Engineer: The target is an ATP-binding protein from the Chlorobium/Pelodictyon group: MGECVITVRGSVDAYEALREEVRLFAAEEGYGRDFCGQLQLSLKELFVNAVRHGNRGMEHLRITFRFQASLEANGPVLRVSVTDCGSGFALADLADPTSPQFLLRSSGRGMYIISSIAEIVGVERHGPGCTLRLRYAPY

The starting antibody Fv is: VH: QVQLQETGGGLVQPGASMKLSCKASGFRIRRSIIYWVRQRPGQGLEWVAWIIPSNGLTDYNDKVKGRATITRDTSSNTAYLQMSSLTSEDTAVYYCARRNFGLQYWGQGTTVTVSS VL: DIVLTQTPLTLPVSPGQRATISCRASQSLDDLFYDDLQWYQQKPGQPPKLLVYWATNLNSGVPARFSGSGSGTDFTLTIHPVEPEDFATYFCQQHMGFKATFGGGTKLEIK

Predicted complex (target, then binder):
Amino acid sequence: MGECVITVRGSVDAYEALREEVRLFAAEEGYGRDFCGQLQLSLKELFVNAVRHGNRGMEHLRITFRFQASLEANGPVLRVSVTDCGSGFALADLADPTSPQFLLRSSGRGMYIISSIAEIVGVERHGPGCTLRLRYAPY
Amino acid sequence: QVQLQETGGGLVQPGASMKLSCKASGFRIRRSIIYWVRQRPGQGLEWVAWIIPSNGLTDYNDKVKGRATITRDTSSNTAYLQMSSLTSEDTAVYYCARRNFGLQYWGQGTTVTVSS
Amino acid sequence: DIVLTQTPLTLPVSPGQRATISCRASQSLDDLFYDDLQWYQQKPGQPPKLLVYWATNLNSGVPARFSGSGSGTDFTLTIHPVEPEDFATYFCQQHMGFKATFGGGTKLEIK
């Protein structure tokens, strides 16, 4: 039942550091190898989405990832939130974060990959930034 | 362990239809992206279709668009490829594969032969 | 569609030597922090086996004698030293817009 909060800039070095921190977190939680691969694939797409669309490519702006592991009635759950600092495209203005309109607005590729791995729970705005919330079922 | 198994191949007549199955084990197809890839005798690899089983989104190679349908049944953990109006150009080994960073897991393939 | 052109078509080498296979894409495969270019090995009667993903990352269980390099539109698979079990056909592949395309293949043959 661990938690990990990571704040990075939108650079290659920052992405590599993020990958390693998440690998260590997932290892500590005991997630299987196949799920860890899926998590890393979605992590890459979440990072690209936050940099390219949320922060509009401004690499100095920060992105905060929060990982919260829990054990629930149906088994392990991993809740992830990704918070950007920009007012890129307004995910929070869409009525249904699982709709094709939502999935297609982010470039059509990354959000499809993310939605194939995790449940998109919601999107909310705070000030200039936006938070995307996800739920995984680790295995 | 992650495994994929194709079934449904065999000899078919030109103009007929076929339906191939891709049974998954070791993971839930609802949390995956499934590709169909075929290989004609002595030739390279050709993408046929993909599906995201969680929401049913699909796409097809232009060569099969209009006569191919990819579907899934998440309760049986199985994806399907149906094709109609088969010709000798459709004679191939058909693979299903699961996408991660690349197409990491492949089935053993099922052979479809369209007699001329 | 993105066209992948592999060279050479056939590559004769002796065990112990270096094999170099090229893949050229009709447009850039760069997707911020990685290039979407994969390499597969295929032996007769078997499905393809993923060797390299995102141009340079070895898939789990792949021997260190395999390496991928390149970026943008030009990519290389290198095998050094070539072992007897490496004689097979090699394919490059991309799926940037989910539509996958494959190179035509390179058959690695014993010299």

Analyst: Every structure and binding outcome here is predicted, and none is measured.

Engineer: Numbering each chain sequentially, with H: for heavy, L: for light and target residues unprefixed, what does L:L32F do in CDR-L1?

Analyst: It is predicted to boost binding and becomes the working design. The ring keeps leucine's contacts with Val48 and Val51 and reaches Arg52. Fuller coverage of this helix may outweigh the lost salt bridge between L:Asp31 and Arg52.

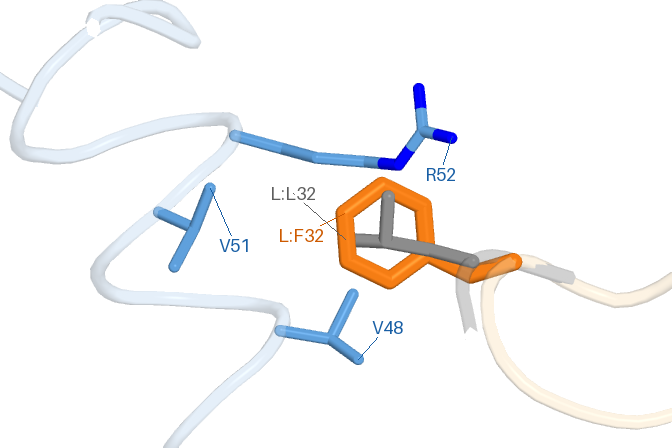
L:L32F, with the old side chain gray, the new one orange, and target Val48, Val51 and Arg52 blue. Here and below, any dashes link polar atoms that lie close in one sampled model; only those that persist from model to model count as bonds in the text.

Engineer: What about H:N55D in CDR-H2?

Analyst: The predicted effect is strongly negative, so asparagine stays. It only grazes Leu103, and aspartate finds no lasting partner. Hydrogen bonds from H:Arg31 to the Ser115 backbone and H:Tyr105 to Asp34 disappear, although L:Ser60 gains one to Arg33. The added charge may unsettle the wider interface.

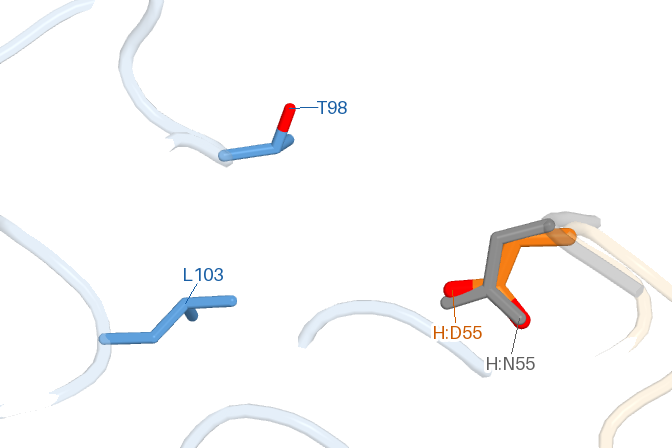
H:N55D with target Thr98 and Leu103.

Engineer: And L:F33V in CDR-L1?

Analyst: This mutant is predicted to bind more tightly and is carried forward. Phenylalanine lies against Val12, Tyr15, Phe47 and Val48, whereas valine meets Tyr15, Lys44 and Phe47. Neighboring L:Phe32 now reaches Phe47 too, suggesting that the smaller side chain makes room for it.

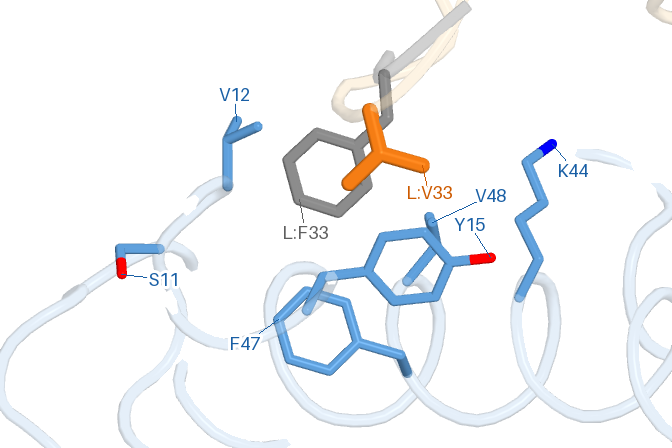
L:F33V with target Val12, Tyr15, Lys44, Phe47 and Val48.

Engineer: How does L:F32S fare together with L:S60I in CDR-L2?

Analyst: Predicted binding is about the same, and neither is kept. L:Ser32 retains Val48 but gives up Phe47 and Val51, while L:Ile60 rests against Arg33, which serine only brushes. A loss and a gain may cancel, but their effects aren't separated.

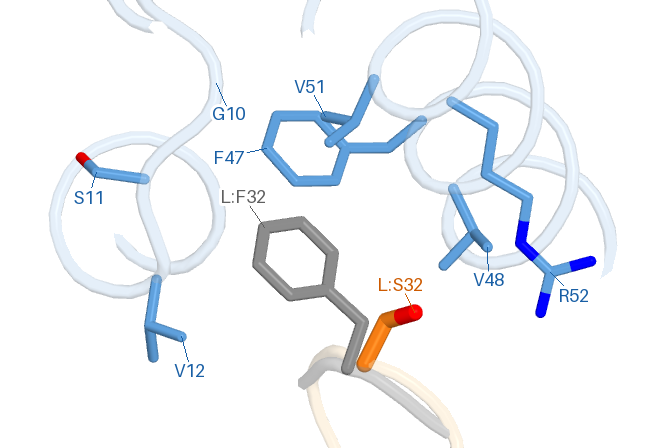
L:F32S with target Phe47, Val48 and Val51.

Engineer: What happens with H:F101D in CDR-H3?

Analyst: It is predicted to diminish binding sharply, so phenylalanine remains. The ring sits against Leu41, while aspartate hardly reaches Gly37 or Leu41. This helical patch probably needs nonpolar cover, which a short, charged side chain cannot supply.

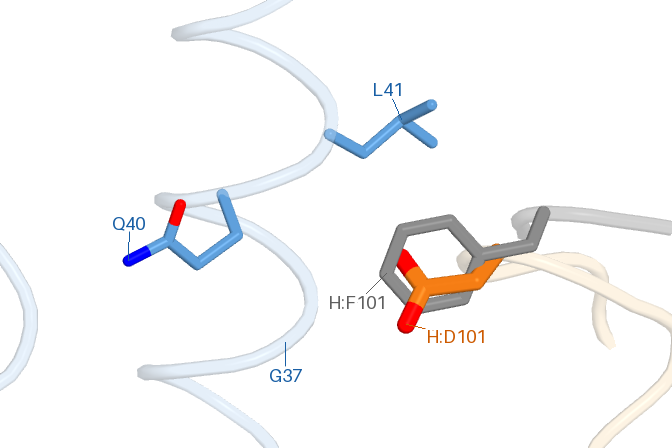
H:F101D with target Gly37, Gln40 and Leu41.

Engineer: And H:L57I in CDR-H2?

Analyst: The predicted effect is neutral, and leucine stays. Isoleucine loses Pro100 but keeps Tyr112, which suggests that either hydrophobic shape serves beside that aromatic ring.

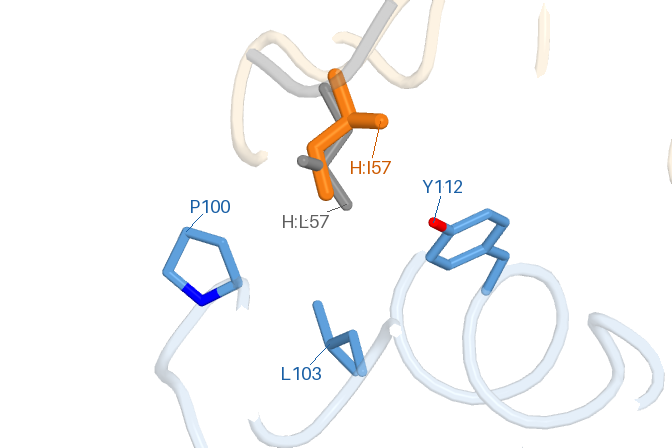
H:L57I with target Pro100, Leu103 and Tyr112.

Engineer: What about H:R99N in CDR-H3 with L:F98D in CDR-L3?

Analyst: This mutant is predicted to bind more weakly and is dropped. L:Phe98 nestles against Arg109, Tyr112 and Ile113, and aspartate holds none of them. Heavy position 99 makes only glancing contacts either way. Losing the ring is a plausible cause, though either replacement could contribute.

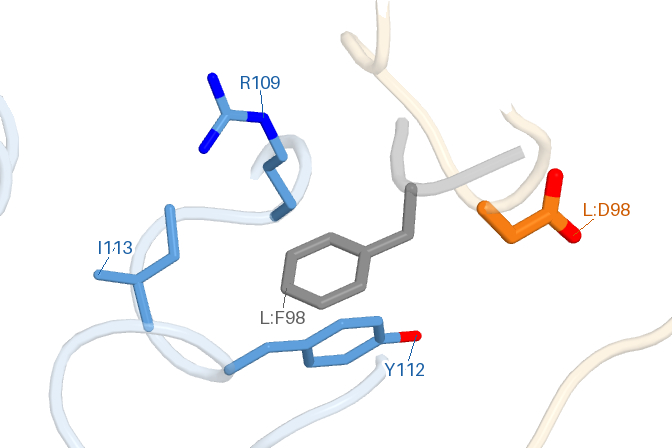
L:F98D with target Arg109, Tyr112 and Ile113.

Engineer: How does H:I52Y in CDR-H2 do?

Analyst: It is predicted to diminish binding greatly and is discarded. Isoleucine fits against Tyr112 and Ser116. With tyrosine, the complex cannot be placed reliably, so its contacts are unknown. The ring may be too bulky here.

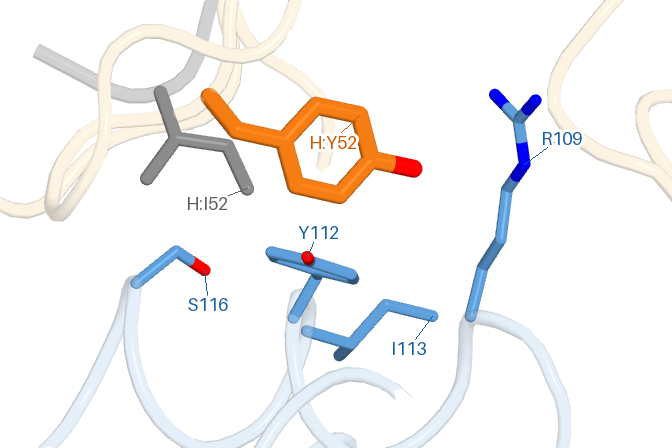
H:I52Y with target Arg109, Tyr112, Ile113 and Ser116.

Engineer: And L:D30S in CDR-L1?

Analyst: Predicted binding is essentially unchanged, so the working design stands. Aspartate only skims Arg52, and serine has no consistent partner, as might be expected at the edge of an interface.

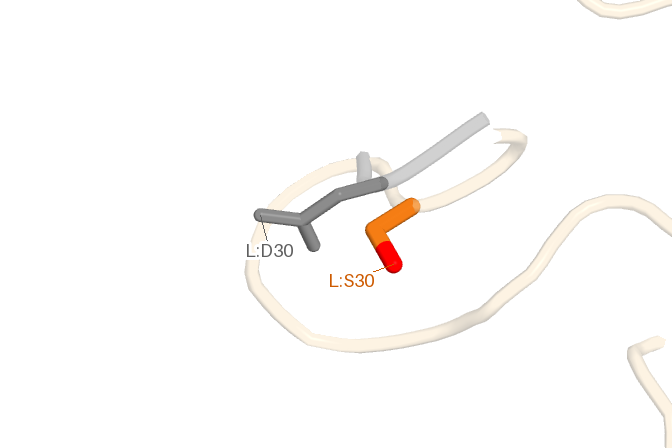
L:D30S, with no target residue close enough to be drawn.

Engineer: What does L:Y34D do in the same loop?

Analyst: It makes little predicted difference and is not adopted. Tyrosine leans on Tyr15 and Lys44 and hydrogen-bonds to Arg19, while aspartate merely brushes Tyr15 and Lys44. The contacts don't explain why that loss is tolerated.

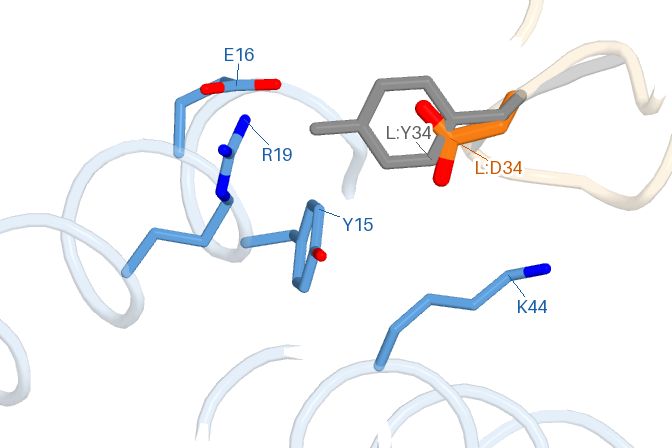
L:Y34D with target Tyr15, Glu16, Arg19 and Lys44.

Engineer: What about H:Y105L in CDR-H3 plus L:D31F in CDR-L1?

Analyst: The mutant is predicted to bind far more weakly, and both are set aside. H:Tyr105 scarcely meets Asp34, but L:Asp31 forms salt bridges with Lys44 and Arg52, despite the like charge of nearby Glu45. Removing those bridges may be costly, but the mutant has no dependable modelled arrangement, and neither replacement is tested alone.

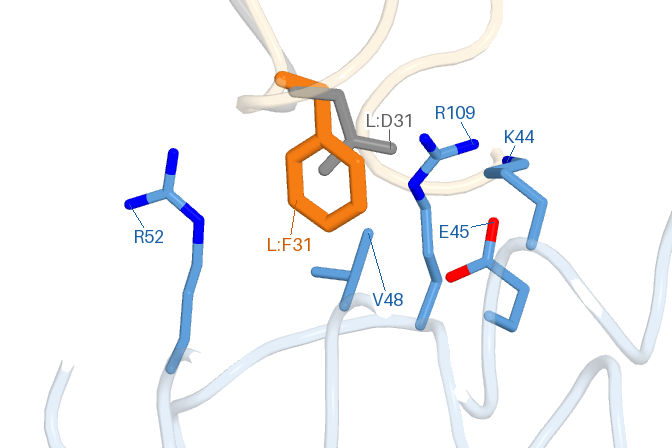
L:D31F with target Lys44, Glu45 and Arg52.

Engineer: And H:I52L in CDR-H2?

Analyst: The predicted effect is positive, making this the working design. Leucine keeps Tyr112 and lets go of Ser116, while H:Phe101 picks up Gln40. Those contacts don't clearly explain the gain. A differently branched side chain may settle better without adding tyrosine's bulk.

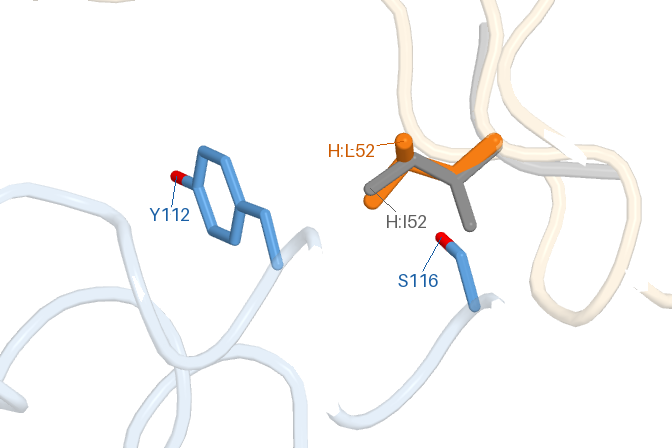
H:I52L with target Tyr112 and Ser116.

Engineer: How about H:R31L in CDR-H1 with L:D30Y in CDR-L1?

Analyst: Together they are predicted to diminish binding, so neither stays. Leucine preserves the backbone hydrogen bond to Gln38 but loses arginine's contact with Ile117 and its hydrogen bond to the Ala118 backbone. Light position 30 trades a faint touch on Arg52 for one on Val12. Since it tolerates serine, losing arginine seems the likelier cause, though tyrosine could also matter.

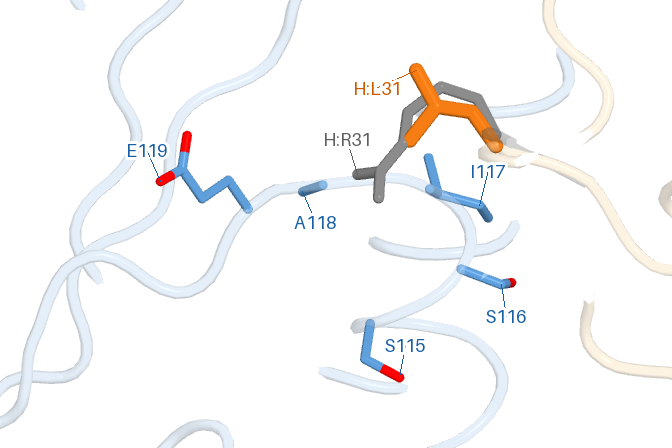
H:R31L with target Ser115, Ile117 and Ala118.

Engineer: What do H:S54I and H:L57G do together in CDR-H2?

Analyst: Their predicted effect is negative, and the working design is retained. Position 54 stays marginal near Ser115, glycine loses most of leucine's contact with Tyr112, and H:Ile33 parts from Ser116. Glycine may uncover Tyr112 or loosen the loop, but its share is uncertain.

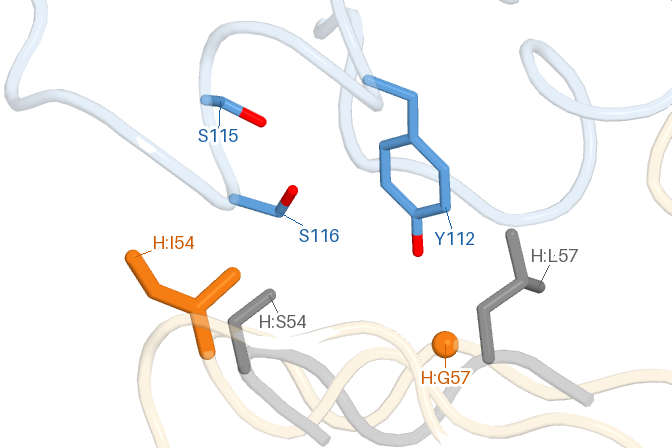
H:S54I and H:L57G with target Tyr112, Ser115 and Ser116.

Engineer: And H:R98K in CDR-H3 with L:M96L in CDR-L3?

Analyst: The pair is predicted to boost binding, and both are kept. Lysine preserves the salt bridge to Asp34, while neither residue at light position 96 consistently meets the target. H:Phe27 gains Tyr139 and H:Asn100 gains Gly37, but L:Asp31 loses its Arg52 bridge and L:Tyr34 leaves Lys44. The loops may settle differently, though neither replacement can take the credit alone.

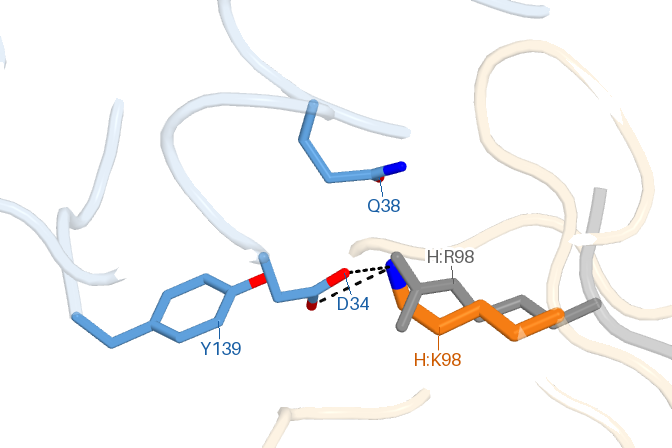
H:R98K with target Asp34, Gln38 and Tyr139.

Engineer: Which design is best overall?

Analyst: The one carrying H:I52L, H:R98K, L:L32F, L:F33V and L:M96L. It is predicted to bind far more tightly than the start, with a confidently modelled interface: VH: QVQLQETGGGLVQPGASMKLSCKASGFRIRRSIIYWVRQRPGQGLEWVAWILPSNGLTDYNDKVKGRATITRDTSSNTAYLQMSSLTSEDTAVYYCAKRNFGLQYWGQGTTVTVSS VL: DIVLTQTPLTLPVSPGQRATISCRASQSLDDFVYDDLQWYQQKPGQPPKLLVYWATNLNSGVPARFSGSGSGTDFTLTIHPVEPEDFATYFCQQHLGFKATFGGGTKLEIK

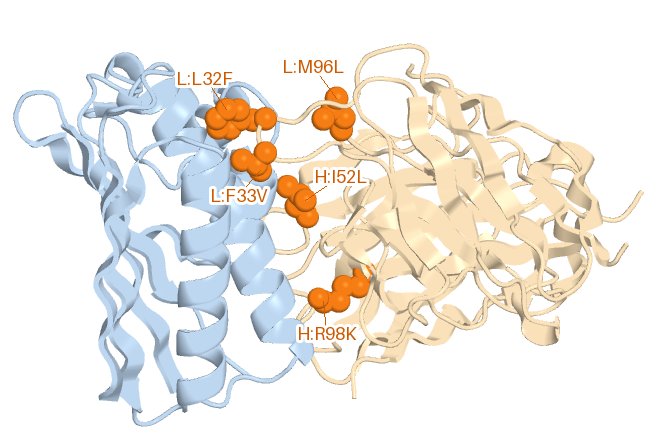
The final complex, with the target pale blue, the binder pale orange and side chains that differ from the start as orange spheres.

Engineer: What does this target want from a binder?

Analyst: The predictions favor hydrophobic cover on its helices: H:Phe101 over Leu41, and aromatic L:Phe32 beside small L:Val33 around Phe47. Around Tyr112, they favor medium aliphatic side chains at heavy positions 52 and 57, and probably the ring of L:Phe98.

The favored polar partners are a positive charge at heavy position 98 for Asp34, L:Asp31 for Lys44, and H:Arg31 for the backbone of Ser115 and Ala118, although that evidence comes from paired replacements. Light positions 30 and 34 appear more forgiving.

The predictions argue against aspartate at heavy positions 55 and 101, a bulky ring at heavy position 52 and, less certainly, stripping away the side chains that surround Tyr112.